How a nanobody loop meets a Nudix domain, one change at a time

The target is a NUDIX domain-containing protein from Chloroflexota, and the chain used here may be only one domain of it. Nudix proteins are best known as hydrolases that cleave nucleoside diphosphate compounds. The binder is a nanobody, a single antibody domain of 124 residues.

Target sequence: MAGKRDFGMGQIVEAVSAGAIILREVEGKLKIALAQHQKSPDDWALPKGHVEPGETIEQTARREVYEETGLSNIQLIKYLGLVTRQSVRDTGVIQLKKIHYYLAYSPIGHSEELPTDAKFKGVAWFTPEEILALVPHKEDLTFLKEQLEPLFS

Starting nanobody: QVQLQESGGGLVQAGGSLRLSCTVSGRTSGIVALGWFRQAAGKGREFVAAMDWSSGSTYHTDSVKGRFTISKDSAKNTMYLQMNSLKPEDTAVYYCAHRQVQPTVYHELLYINWGQGTQVTVSS

Modelled complex:
Amino acid sequence: MAGKRDFGMGQIVEAVSAGAIILREVEGKLKIALAQHQKSPDDWALPKGHVEPGETIEQTARREVYEETGLSNIQLIKYLGLVTRQSVRDTGVIQLKKIHYYLAYSPIGHSEELPTDAKFKGVAWFTPEEILALVPHKEDLTFLKEQLEPLFS
Amino acid sequence: QVQLQESGGGLVQAGGSLRLSCTVSGRTSGIVALGWFRQAAGKGREFVAAMDWSSGSTYHTDSVKGRFTISKDSAKNTMYLQMNSLKPEDTAVYYCAHRQVQPTVYHELLYINWGQGTQVTVSS
Repeated sequence: MAGKRDFGMGQIVEAVSAGAIILREVEGKLKIALAQHQKSPDDWALPKGHVEPGETIEQTARREVYEETGLSNIQLIKYLGLVTRQSVRDTGVIQLKKIHYYLAYSPIGHSEELPTDAKFKGVAWFTPEEILALVPHKEDLTFLKEQLEPLFS
Repeated sequence: QVQLQESGGGLVQAGGSLRLSCTVSGRTSGIVALGWFRQAAGKGREFVAAMDWSSGSTYHTDSVKGRFTISKDSAKNTMYLQMNSLKPEDTAVYYCAHRQVQPTVYHELLYINWGQGTQVTVSS
């Protein structure tokens, strides 16, 4: 387990995650998957999680998608890029979160869509317009609009 | 990795014809479909035509149906777009692209690799 607390001035601790923006054709339109947190009915997220020892970024993305949405056998289209967020811990250490996202496709009927991660209760499919209201982090919204511009124009 | 190269663009008078080629190289075993898109100045990319690589089944957008014909030469790993009865509104950069997924929607985001494009200009 990496998780060393180091009481150094100006020190940066890096956390790496991976996930996916997952498309599905629903009634002739492309929709995007969001995972729903158990804690709040309005708490939606792009599926992602921490890279574990021995995993590639792609393996992490597939595992976290499955755990948080129940989507299996997603078809990767391409690597989209990296979202970076900063936070400052109460120790003064800067945490730099790096989130790698893939673009993927999940056809209807190939998965049970039942999360195995207890923090999540389901997956739902949203239009690009709905995504703008539901995704909570500004950095993720900026990333979506930049990398998937044809869906949002 | 798949590499795509278009050729055959140029300037042609309205009513004329051009044939575009898209040569495919690299690791081609995962190709499900190839497609042609076009982009007029100041506009988004527009789907033109597609071909399922193994079966040879084809689709054409309504505005080109009957005028454009997509075909392939499997021995040369080359897809063609024969463009007849060209109109000024066909003026655009034409791109070929491939995908490895099978939805019925021809959205550009489903295409993995793209060529550099070839300019087609139809003068009145």

Residues are numbered sequentially along each chain, not by an antibody scheme. The site on the target is largely greasy. Strands supply L23, L30, I77, L103 and Y105, and a helix near the end of the chain adds L148, P150 and L151. Polar groups interrupt this surface: E25, K29 and Q75, with G28 in a loop beside them. The nanobody reaches it with its third binding loop, CDR3, and every change below falls there. The structures and the shifts in binding alike are computed predictions; nobody has measured them here.

Each variant carries one change and is compared with the best design so far, which at first is the starting nanobody.

1. The first variant is T104L. In the starting design, T104 sits mid-loop and hydrogen-bonds to the target's E25 through both its backbone and its side chain. With leucine, predicted binding is greatly reduced, so T104 stays. The model doesn't settle on a reliable placement for the variant, so there are no new contacts to read. Leucine cannot form the side-chain hydrogen bond, which probably contributes.

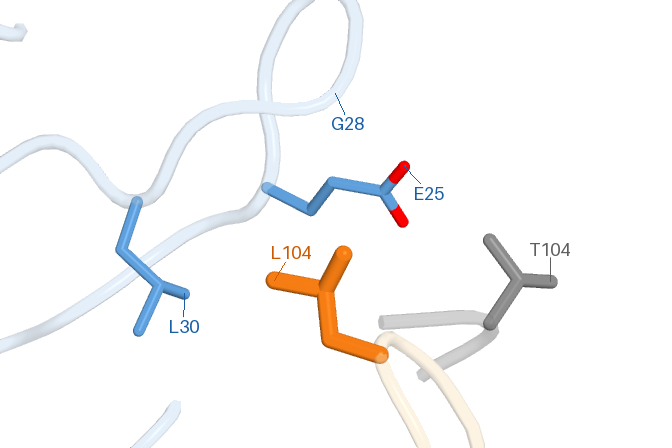
Close-up of T104L, with the old side chain in gray, the new one in orange and target residues E25, G28 and L30 in blue. In every panel, a dashed line is a polar contact in that particular model; the text goes by what most predictions agree on, which may be fewer bonds.

2. Next comes E108Y. The binder's E108 rests against P150 on the target's helix, and the change swaps a charged side chain for a large aromatic one. The variant is a poorer predicted binder, and E108 is kept. Y108 still lies against P150, so the listed contacts don't explain the drop.

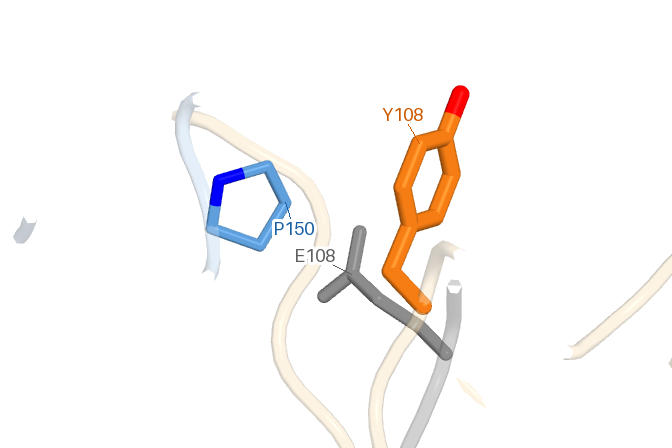
Close-up of E108Y beside target residue P150.

3. P103N replaces a proline that leans on the target's Y105 with a polar asparagine. Predicted binding is essentially unchanged, and the starting design remains the reference. N103 makes only light contact with E25 and Y105. One plausible reading is that the proline's contact was not worth much to begin with.

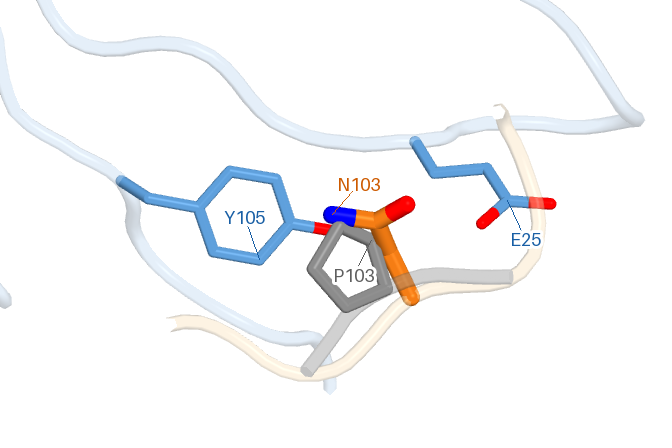
Close-up of P103N with target residues E25 and Y105.

4. The fourth variant, L110T, alters a leucine that lightly touches L23, I77 and Y105 on the target. It ranks lower, and L110 is retained. The variant's pose is too uncertain to interpret. Still, threonine is smaller and more polar than leucine, which likely suits these mostly greasy neighbors less well.

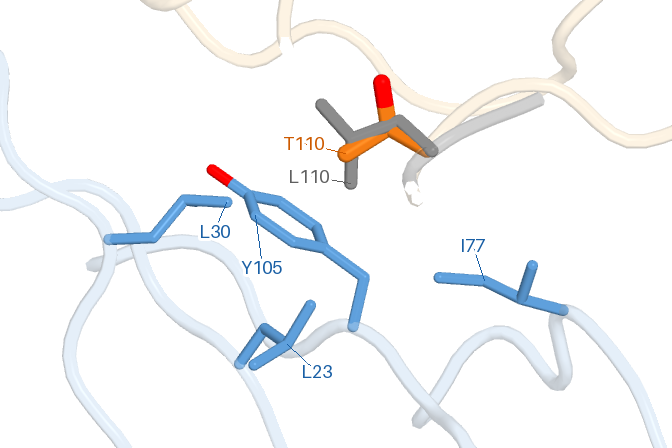
Close-up of L110T with target residues L23, L30, I77 and Y105.

5. Y111F removes a single hydroxyl group from a tyrosine near the end of the loop, one with no lasting contact to the target. By the score this variant is superior, and F111 is carried forward. The new ring just grazes the target's I77. Losing a polar group near a greasy residue may help, but so slight a contact accounts for little by itself.

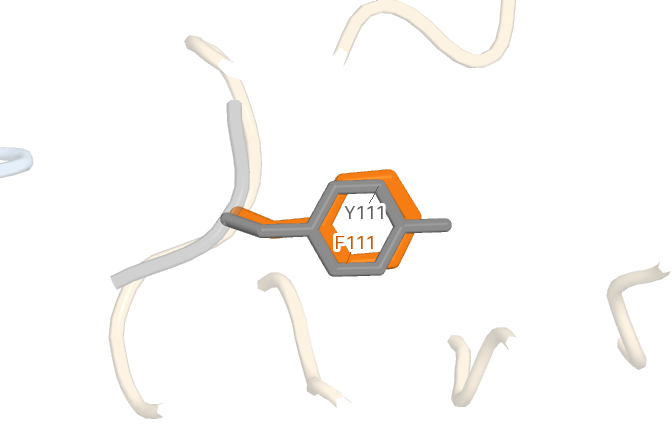
Close-up of Y111F, where no target residue is near enough to be drawn.

6. V101P acts at the start of the loop's contact region, where V101 lies against Q75 and Y105 of the target. Predicted binding falls sharply, and the valine stays. No dependable pose emerges for P101, so its contacts can't be compared. Proline restricts the backbone, and that may disturb how the loop is held.

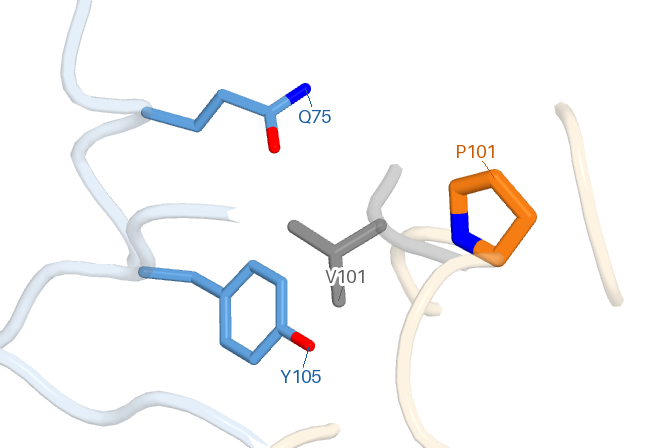
Close-up of V101P, with the variant laid onto the earlier design's pose, and target residues Q75 and Y105.

7. One position earlier, Q100F exchanges a glutamine that brushes the target's Q75 for a bulky aromatic. The variant is inferior by the score, so Q100 remains. F100 also only brushes Q75, while the binder's V105 gains a backbone hydrogen bond to E25 and loses its contact with L30. A greasy ring facing a polar glutamine probably gains little.

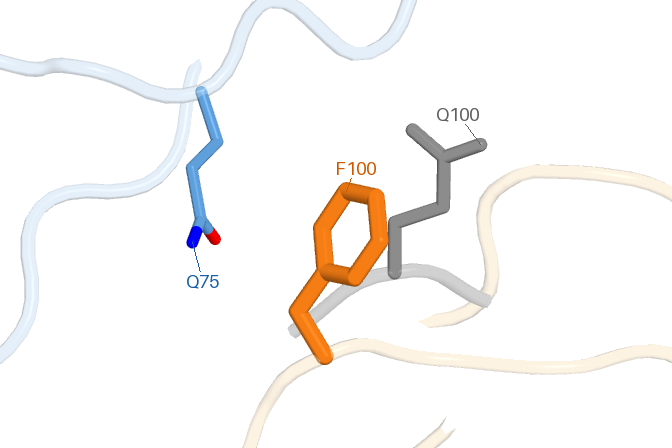
Close-up of Q100F with target residue Q75.

8. V105L lengthens a side chain that sits against E25, G28 and L30 of the target. This is a better predicted binder, and L105 joins F111 in the best design so far. L105 keeps all three contacts and adds K29, while the binder's L109 now also reaches P150. The larger greasy side chain likely covers more of this patch.

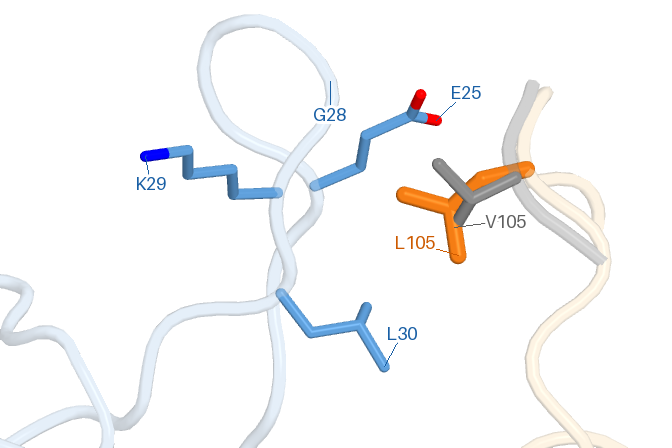
Close-up of V105L with target residues E25, G28, K29 and L30.

9. L105G goes the other way at the same position, stripping off the side chain that covers E25, G28, K29 and L30. Predicted binding is reduced, and L105 is kept. All that remains at G105 is a backbone hydrogen bond to E25. The loss of greasy contact is the likely reason.

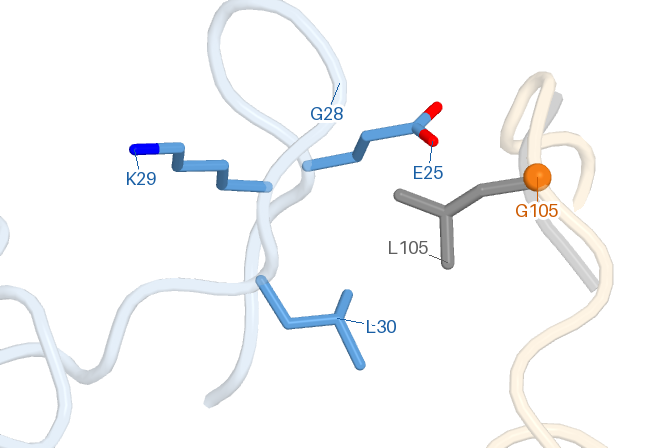
Close-up of L105G with target residues E25, G28, K29 and L30.

10. In Q102E, a neutral glutamine becomes a negatively charged glutamate, at a position with no steady contact to the target. The variant ranks lower, and Q102 stays. E102 has no steady contact either, so the interface offers no explanation.

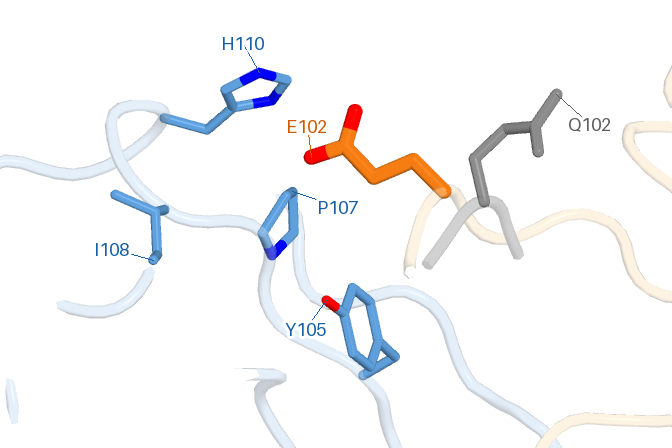
Close-up of Q102E with target residues Y105, P107, I108 and H110.

11. V101H returns to the valine that lies against the target's Q75 and Y105, this time introducing a larger, more polar ring. Again the result is a poorer predicted binder, and V101 is retained. H101 keeps both contacts and adds the target's P107. Nearby, the binder's Q100 gains a hydrogen bond to Q75, L109 trades P150 for L103, and L110 picks up Y105, but P103 loses Y105 and H107 loses P150. With gains and losses mixed, the contacts don't settle the cause.

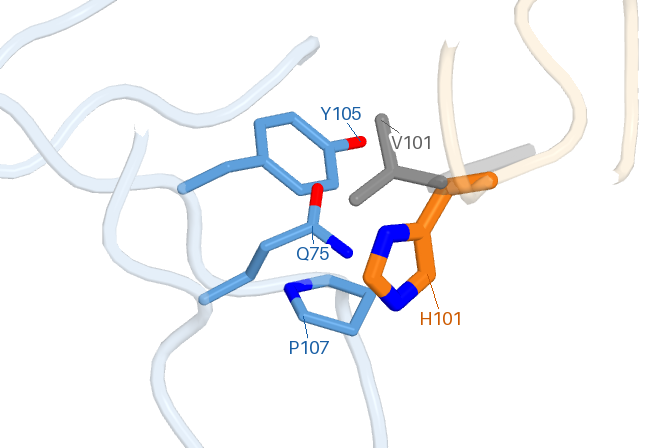
Close-up of V101H, with the old binder laid onto the new pose, and target residues Q75, Y105 and P107.

12. T104K puts a long, positively charged side chain where T104 hydrogen-bonds to the target's E25 through both backbone and side chain. Opposite charges might be expected to attract, yet predicted binding is reduced and the threonine stays. K104 keeps only the backbone hydrogen bond. Elsewhere, the binder's L110 gains Y105 and L109 loses P150. Charge attraction apparently doesn't make up for what threonine provides.

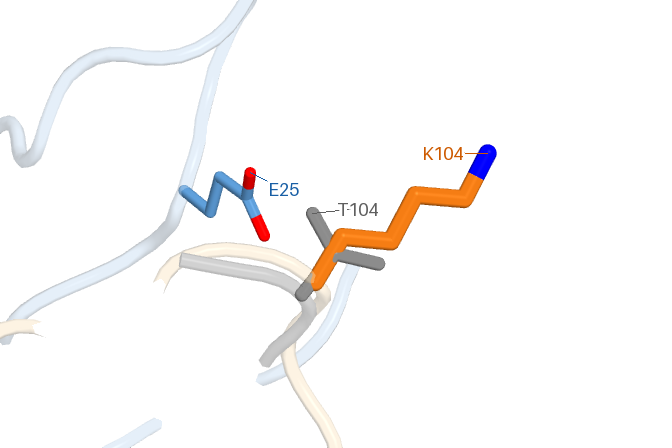
Close-up of T104K with target residue E25.

13. T104L appears a second time, now in a design that carries F111 and L105. T104 still makes its two kinds of hydrogen bond to E25. The variant once more ranks far lower, and T104 is kept. Here the pose can be read: the backbone hydrogen bond survives and the side-chain one is gone. The binder's L105 also loses G28, and H107 loses P150. Replacing a polar side chain with a greasy one beside a charged glutamate is the probable cost.

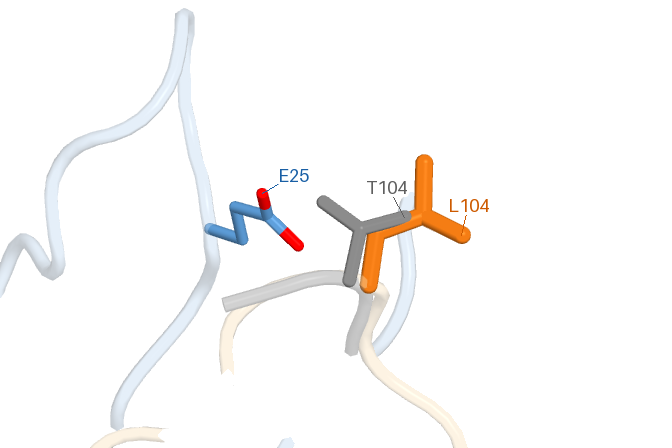
Close-up of T104L in the updated design, with target residue E25.

14. T104I tries a branched, greasy side chain at the same spot, in place of the threonine that is doubly bonded to E25. It is inferior by the score, and T104 remains. I104 has only a faint contact with E25 and neither hydrogen bond. The shared shortfall of lysine, leucine and isoleucine is the missing side-chain hydrogen bond.

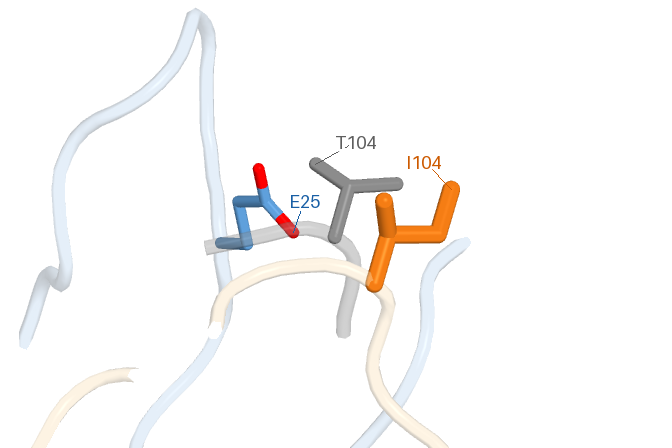
Close-up of T104I with target residue E25.

15. L105I keeps the size and greasiness of the side chain that covers E25, G28, K29 and L30 but changes its branching. Predicted binding holds level, and L105 stays in the best design so far. I105 touches the same four target residues, which fits the flat result.

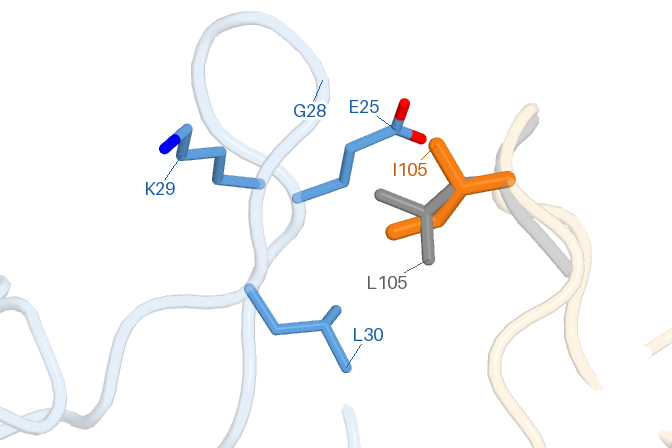
Close-up of L105I with target residues E25, G28, K29 and L30.

16. L109Y brings a bulky aromatic to the target's helix, where L109 lies against L148, P150 and L151. Predicted binding drops steeply, and L109 is retained. Y109 reaches the same three residues, but the binder's H107 loses P150. Tyrosine's extra bulk or its hydroxyl may fit poorly here, though the contacts alone don't show it.

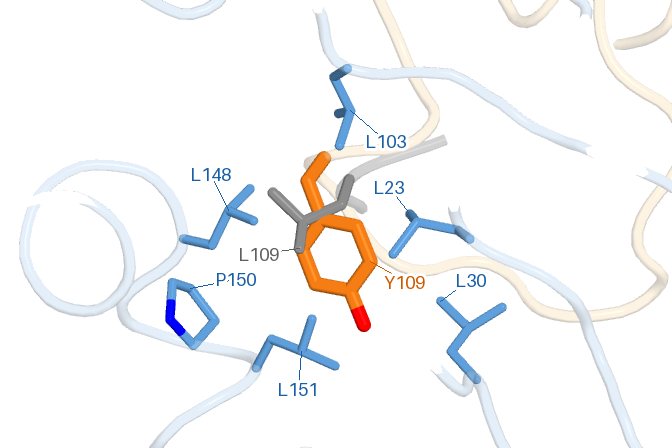
Close-up of L109Y with target residues L23, L30, L103, L148, P150 and L151.

17. L110V trims a leucine that now rests on the target's L30. The variant is a far poorer predicted binder, and L110 stays. V110 keeps L30 and even gains Y105, while the binder's H107 loses L151 and L109 loses P150. The smaller side chain may support the loop less well, but that is only an inference.

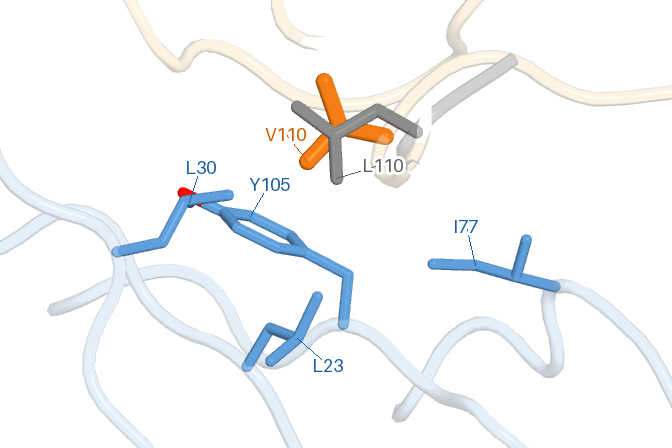
Close-up of L110V with target residues L23, L30, I77 and Y105.

18. P103S places a small polar serine where P103 touches E25 and Y105 of the target. Predicted binding is improved, and S103 is carried forward. S103 hydrogen-bonds to E25, and the binder's L110 gains Y105. Trading a greasy contact for a polar one beside a charged residue is a likely reason.

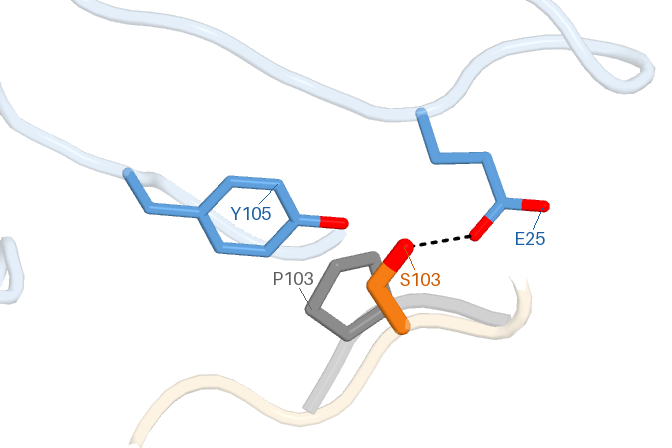
Close-up of P103S with target residues E25 and Y105.

The overall best design combines Y111F, V105L and P103S, and is predicted to bind far better than the starting nanobody.

Final nanobody: QVQLQESGGGLVQAGGSLRLSCTVSGRTSGIVALGWFRQAAGKGREFVAAMDWSSGSTYHTDSVKGRFTISKDSAKNTMYLQMNSLKPEDTAVYYCAHRQVQSTLYHELLFINWGQGTQVTVSS

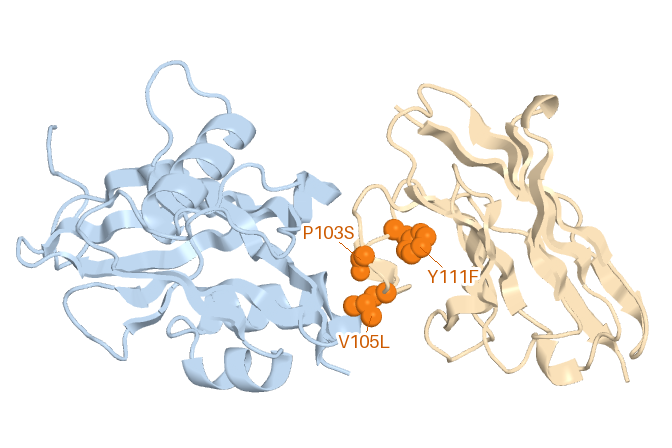
The whole final complex, with the target in pale blue, the binder in pale orange and the side chains that differ from the start as orange spheres.

What does this target want from a binder? The predictions favor a loop that answers E25 with polar groups and the surrounding surface with well-sized greasy ones. At 104, threonine is the clearest requirement: leucine, isoleucine and lysine all rank lower. At 103, serine is favored, while asparagine, tried in an earlier design, merely matches proline, so polarity alone is not enough. Position 105 wants a full-sized greasy side chain, with leucine and isoleucine about equal, valine behind leucine, and glycine a poor choice.

Leucine is favored at 109, against the helix, and at 110, near L30 and Y105. Avoid tyrosine at the first, and threonine or valine at the second. Valine at 101 outranks both proline and histidine. Phenylalanine is preferred to tyrosine at 111, while Q100, Q102 and E108 are best left alone, for reasons the contacts only partly reveal. Keeping a contact is no guarantee: several variants hold theirs and still rank lower.